Side-chain variants of a minibinder against a Paenibacillus protein

The target was the mandelate racemase/muconate lactonizing enzyme N-terminal domain-containing protein from Paenibacillus.

Target sequence: MLSVSIQDSSFPPEQPRYVSVSRIEVFVIPALAVDSAGYRVCLRISSDLGYGWGEQFVSDSEPSLQLDRWSPLLRTFIGRFPLTSLAERLTERIAESINPDNRAYRLFAAAVQQFLHADAQRSPLSADSAFSEESVLQRRAVAYLSVD

Starting minibinder sequence: SIRLSLKELKEGIEELRKALNEAPADDPEAGKRIFESAVILYKIFVENHPEDTPEVREVEELFLDLWHDLFVKFMLDRFRSAFRENYEKRFRRR

Co-folded model of the target and the binder:
């Protein structure tokens, strides 16, 4: 009845979950709220796990995004990565960043959290959110960035 | 408190549309006044008409159209260089 391996050796090593990121898109959509005007920034990750989405509202009173600086930052995340390594790398970038591009990392991290939540629950990502937002993105976006 | 019908809200949007068409693109104060009026009018719309009907959705689309055009006219140059180039390739093609 004695087992030296009761603790750690009883868990088989879980195969690392990977994500192949093929495309990252950013949409800028003018938006009104009850007491505020500005725009919504929507980020979509295209991957073999499906779409991941991040969104942030930026009011007119906040510093403008320098979206032309986002392309080289986001391009470093195109490729195949262990999902947990990707999340850890983003956490490090957010903690290290002292420039306005921190918002790019936070937006991307929000999208990656959808992959992490789906992986932890062992369920696929929902397709319904991508459908309802796609028609709005195509009609209302005034600015667009695509990295592949 | 201010109560406006859907018809009155449409008329307000049309007045702001006229102001937008007349405002010079290089006059940021004109743009700011139109933005502020649109926010006020939108707040009245949301507070007075919470129902989800086709008539209410039509007015909301008019607000979004107005805001889109205001944004393009007065705020779009905040998004410059390569990002604007990608937008034009994707959204301005025939």
């Amino acid at each position: 009845m004695l087992s030296v391996s009761i603790q750690d050796s009883s868990f088989p090593p879980e195969q690392p979950r990977y994500v192949s990121v093929s495309r990252i898109e950013v949409f800028v959509i003018p938006a009104l709220a009850v007491d505020s005007a500005g725009y919504r920034v929507c980020l979509r990750i295209s991957s073999d796990l499906g779409y991941g989405w991040g969104e942030q509202f930026v009011s007119d009173s906040e510093p403008s995004l320098q979206l032309d600086r986002w392309s080289p930052l986001l391009r470093t995340f195109i490729g195949r990565f262990p999902l947990t390594s990707l999340a850890e790398r983003l956490t490090e970038r957010i903690a290290e960043s002292i420039n306005p591009d921190n918002r790019a990392y936070r937006l991307f991290a929000a999208a990656v959290q959808q992959f992490l939540h789906a992986d932890a629950q062992r369920s696929p990502l929902s397709a319904d959110s991508a459908f309802s937002e796609e028609s709005v993105l195509q009609r209302r976006a005034v600015a667009y960035l695509s990295v592949d | 408190s201010i109560r406006l019908s859907l018809k009155e809200l449409k008329e307000g949007i049309e007045e702001l549309r006229k102001a937008l068409n007349e405002a010079p693109a290089d006059d940021p104060e004109a743009g700011k006044r139109i933005f502020e009026s649109a926010v006020i009018l939108y707040k009245i719309f949301v507070e007075n008409h919470p129902e989800d009907t086709p008539e209410v959705r039509e007015v909301e689309e008019l607000f979004l159209d107005l805001w889109h055009d205001l944004f393009v006219k007065f705020m779009l140059d905040r998004f410059r260089s390569a990002f604007r180039e990608n937008y034009e390739k994707r959204f301005r093609r025939r």

All structures and binding outcomes described here were computational predictions, and none was measured.

The first design, p.Trp67Tyr, was expected to bind about as well as the incumbent (the best design so far, here the starting sequence), which was retained. In binder helix 3, Trp67 lay against target Pro30, Ala31, Leu32, Ala37 and Gly38 and hydrogen-bonded to the Ala31 and Gly38 backbones. Tyrosine lost those bonds and the Gly38 contact, while binder Val72 left target Val142. The remaining aromatic packing apparently sufficed.

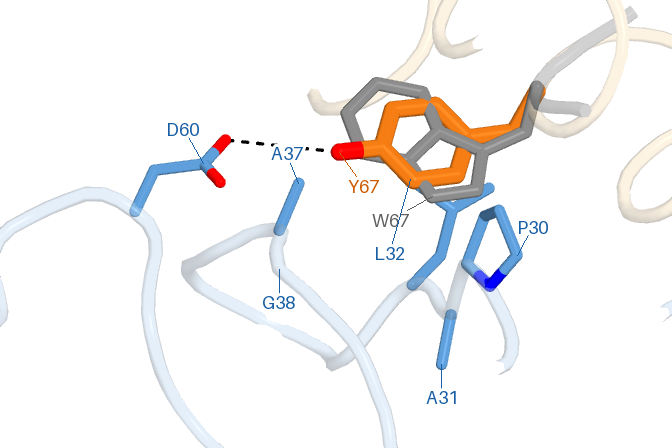
The p.Trp67Tyr site with target Pro30, Ala31, Leu32, Ala37 and Gly38, showing the old side chain in gray, the new in orange and target residues in blue. The close-ups each come from a single predicted structure, whose polar contacts are dashed; a bond that most other predictions lack is treated as absent in the text.

The predicted effect of p.Phe71Leu/p.Tyr87Phe was to reduce binding. Phe71, in binder helix 3, had nestled among target Pro30, Tyr39 and Val142, whereas Tyr87, in helix 4, only grazed target Tyr144. The variant could not be placed reliably. Poorer packing at position 71 was plausible, but neither mutation was isolated.

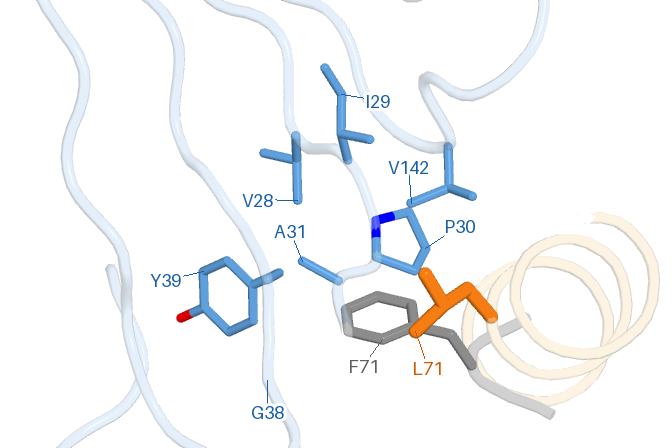
The p.Phe71Leu mutation, overlaid on the incumbent's pose, with target Pro30, Tyr39 and Val142.

Modelling placed p.Tyr42Leu/p.Arg78Val below the incumbent. Tyr42, in binder helix 2, had covered target Leu32 and Ala33, and Arg78, in helix 3, had met target Ser64. Either shorter side chain might have fallen short of its partners, although no dependable structure was available to show this.

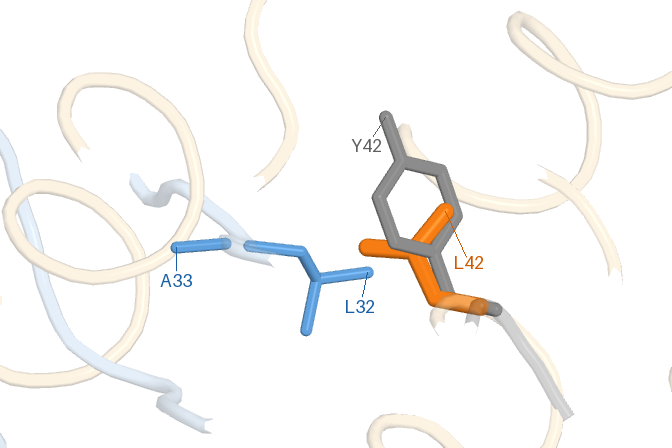
The p.Tyr42Leu mutation, overlaid on the incumbent's pose, with target Leu32 and Ala33.

The mutation p.Phe83Leu was expected to leave binding essentially unchanged and was not kept. Phe83, in binder helix 4, had rested on target Ala143 and Tyr144. Leucine may have been an adequate hydrophobic substitute, but its placement was uncertain.

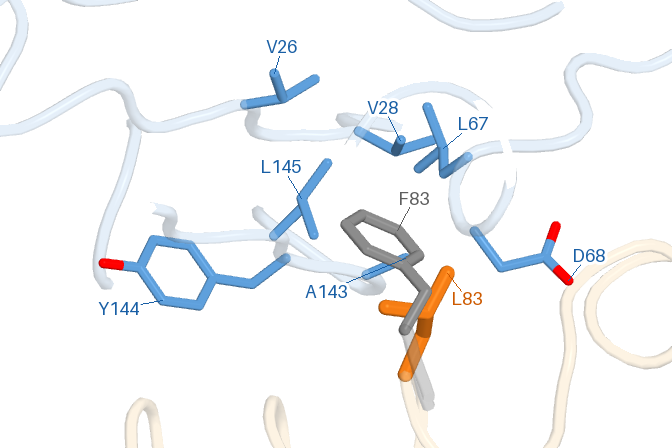
The p.Phe83Leu site with target Ala143, Tyr144 and Leu145.

In the predictions, p.Tyr42Phe/p.Asp65Ser reduced binding. It removed the hydroxyl from the binder ring beside target Leu32 and Ala33, together with the helix 3 carboxylate that formed a salt bridge with target Arg140. Losing that charge pair was a reasonable explanation, but the bound arrangement was unresolved and either mutation could have contributed.

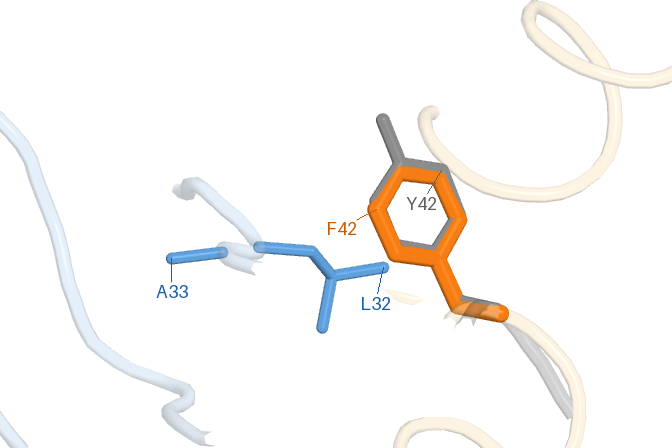
The p.Tyr42Phe mutation, overlaid on the incumbent's pose, with target Leu32 and Ala33.

Computation ranked p.Trp67Leu below the incumbent. No trustworthy pose emerged for comparison with the tryptophan's contacts along target Pro30 to Leu32, Ala37 and Gly38. Since tyrosine had been tolerated without the backbone hydrogen bonds, the loss of a broad aromatic face seemed the likelier cause.

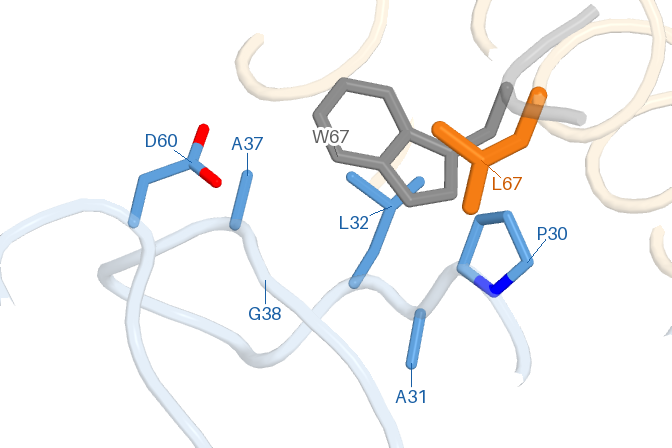
The p.Trp67Leu site with target Pro30, Ala31, Leu32, Ala37 and Gly38.

The mutation p.Ala38Ile was expected to improve binding greatly, and this design became the incumbent. Ala38, in binder helix 2, had made no stable target contact, whereas isoleucine reached target Leu32. Binder His68 and Phe79 also gained contacts with target Pro30 and Leu65, respectively. The larger, branched side chain probably filled a gap and buried more of Leu32's hydrophobic surface.

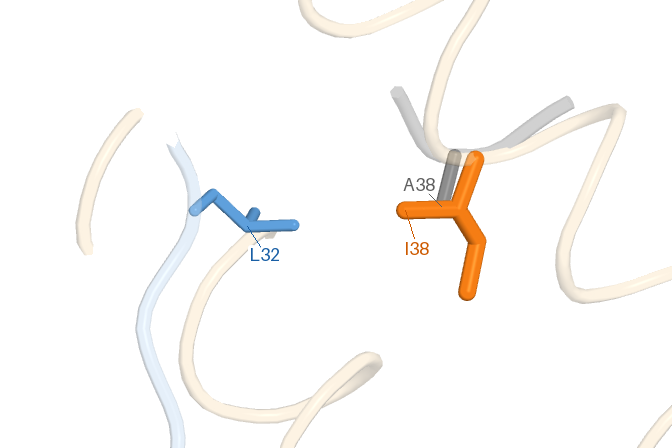
The p.Ala38Ile site with target Leu32.

Relative to this incumbent, p.Lys43Arg did essentially nothing to predicted binding and was set aside. Lys43, in binder helix 2, had formed a salt bridge with target Asp35, while arginine only brushed that residue and its neighbour Val34. This suggested that the bridge to the target loop contributed little.

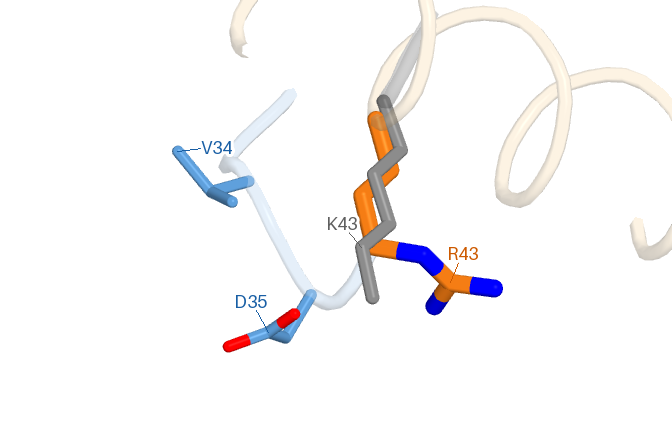
The p.Lys43Arg site with target Val34 and Asp35.

Modelling put p.Phe71Val/p.Arg90Leu level with the incumbent, which stayed in place. Valine preserved the phenylalanine's contacts with target Pro30, Tyr39 and Val142, and leucine, in binder helix 4, lay against target Tyr144 as arginine had. Binder Phe83 gained a contact with target Ala143, while binder Leu76 lost target Val142. In this background, at least, position 71 did not appear to require a ring.

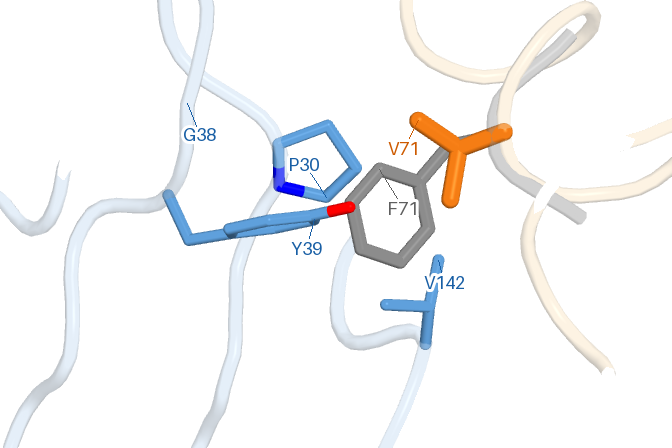
The p.Phe71Val site with target Pro30, Gly38, Tyr39 and Val142.

Alone, p.Arg90Leu was expected to leave binding much as it was and was not adopted. Both side chains leaned on target Tyr144, suggesting that nonpolar carbons could maintain this contact without a charge.

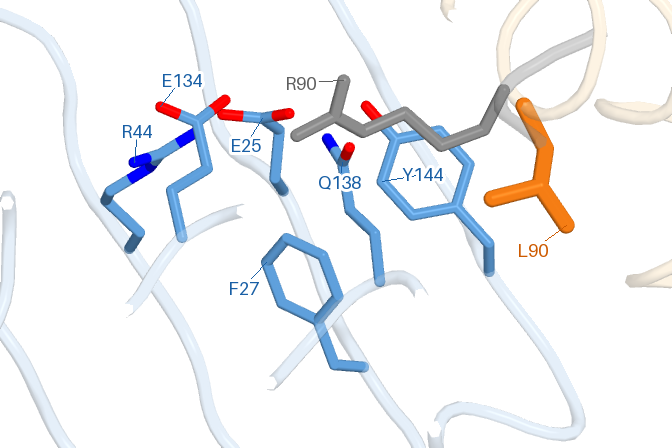
The p.Arg90Leu site with target Phe27, Arg44, Glu134 and Tyr144.

The computed effect of p.Leu64Val/p.Phe83Gly was a large reduction in binding. Leu64, in binder helix 3, had pressed against target Leu32 and hydrogen-bonded through its backbone to target Arg140; valine scarcely reached either. Position 83 had no persistent target contact before or after, and binder Ser81 gained one with target Asp68. Looser packing on Leu32 or destabilization of helix 4 by glycine could have been responsible, but the two were not separated.

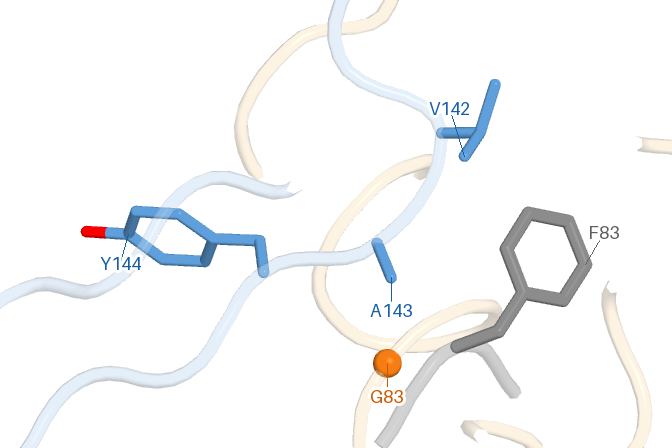
The p.Phe83Gly site with target Val142, Ala143 and Tyr144.

The predictions placed p.Phe71Asp far below the incumbent and yielded no reliable complex. The mutation put a carboxylate where the binder's ring had met target Pro30, Tyr39 and Val142. As the similarly small valine had been accommodated, the cost probably came from burying a charge in this largely nonpolar patch.

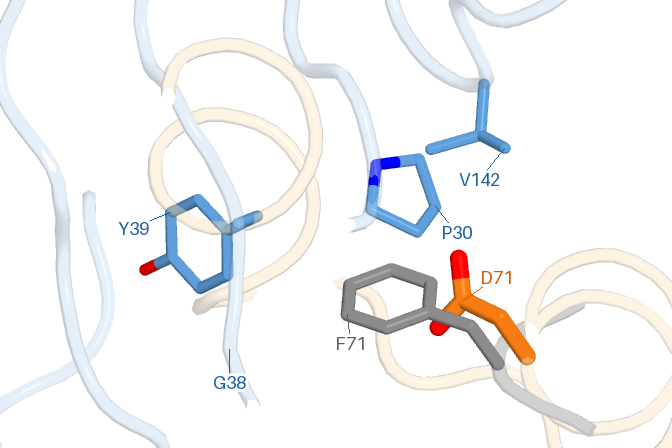
The p.Phe71Asp mutation, overlaid on the incumbent's pose, with target Pro30, Tyr39 and Val142.

The design p.Phe35Lys/p.Arg80Gly was expected to improve binding and became the incumbent, with Ile38 retained. In binder helix 2, lysine kept the phenylalanine's contact with target Ala37 and added a salt bridge to target Asp60. Neither residue at binder loop position 80 engaged the target steadily. Elsewhere, binder Val39 reached target Ala37 and binder His68 hydrogen-bonded to the target Arg140 backbone, although binder Phe79 lost target Leu65 and binder Arg90 approached the like-charged target Arg23. The new salt bridge offered the simplest explanation, but a more flexible loop might also have helped.

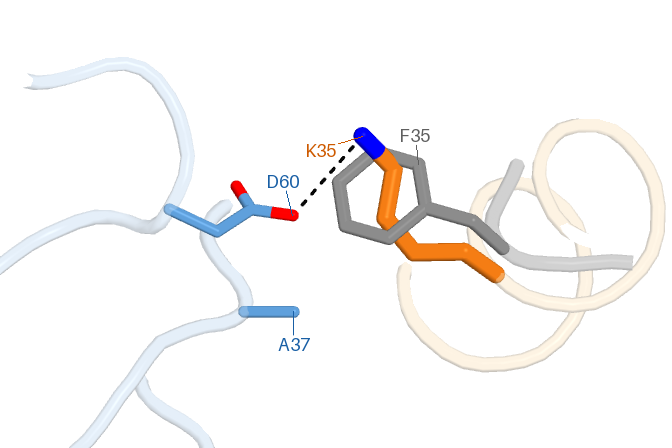
The p.Phe35Lys site with target Ala37 and Asp60.

Applied to this incumbent, p.Arg90Leu had almost no effect on predicted binding and was not carried forward. Leucine removed the positive charge near target Arg23 and still touched target Tyr144, but no longer hydrogen-bonded to it. Binder Asn86 gained a bond to the Tyr144 backbone, and binder Arg78 met target Ser64. Binder His68 and Tyr87 lost bonds to the target backbone at Arg140 and Ala141, and binder Phe91 left target Phe27. These gains and losses may have cancelled.

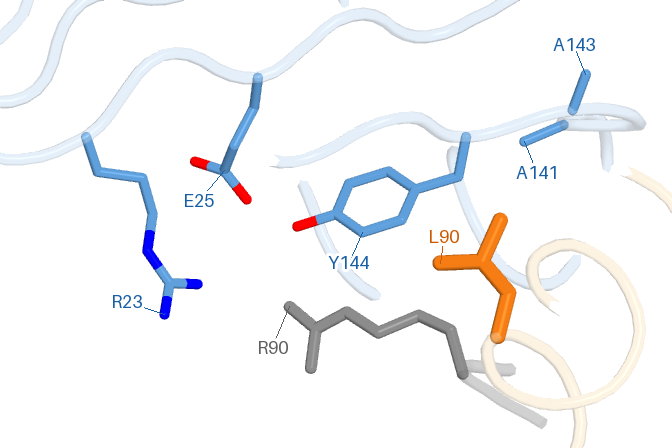
The p.Arg90Leu site with target Arg23, Ala141 and Tyr144.

Computation ranked p.Tyr42Met/p.Val46Met below the incumbent. In binder helix 2, Met42 kept the tyrosine's contact with target Leu32 but lost Ala33, while Met46 met target Val34 as valine had. Binder Lys43 left Val34 and binder His68 lost its bond to the target Arg140 backbone, although binder Arg90 gained a salt bridge with target Glu134. A flexible chain may have covered this surface less well than a ring, but the effect of Met46 was not isolated.

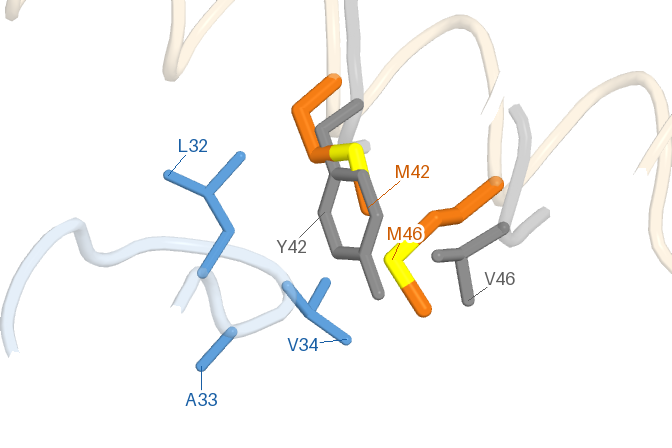
The p.Tyr42Met/p.Val46Met sites with target Leu32, Ala33 and Val34.

The best design overall carried p.Phe35Lys/p.Ala38Ile/p.Arg80Gly. It was predicted to bind far better than the starting sequence, and its interface was modelled with confidence.

Final sequence: SIRLSLKELKEGIEELRKALNEAPADDPEAGKRIKESIVILYKIFVENHPEDTPEVREVEELFLDLWHDLFVKFMLDRFGSAFRENYEKRFRRR

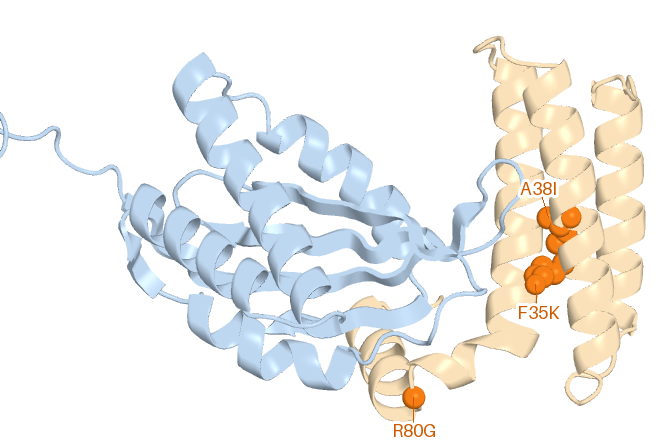
The final complex, with the target in pale blue, the binder in pale orange and side chains that differ from the start as orange spheres.

Taken together, the predictions favoured hydrophobic enclosure of target Leu32 by binder Ile38, Tyr42, Phe63, Leu64 and Trp67, with isoleucine at position 38 giving the clearest individual gain. They favoured an aromatic side chain at binder position 67 and a nonpolar one at 71, facing target Pro30, Tyr39 and Val142. Phenylalanine served there, as did valine in one paired design, although a pair containing leucine fared worse. Around this core, the preferred design matched charges, setting binder Lys35 against target Asp60, and binder Glu61 and Asp65 against the target patch of Arg139 and Arg140. Binder position 43 tolerated arginine, and positions 83 and 90 tolerated leucine, the former with an uncertain pose. The predictions argued most directly against aspartate at binder position 71 and leucine at 67. On the weaker evidence of paired mutations, they also favoured keeping binder Tyr42, Leu64 and Asp65, and avoiding glycine at helical position 83.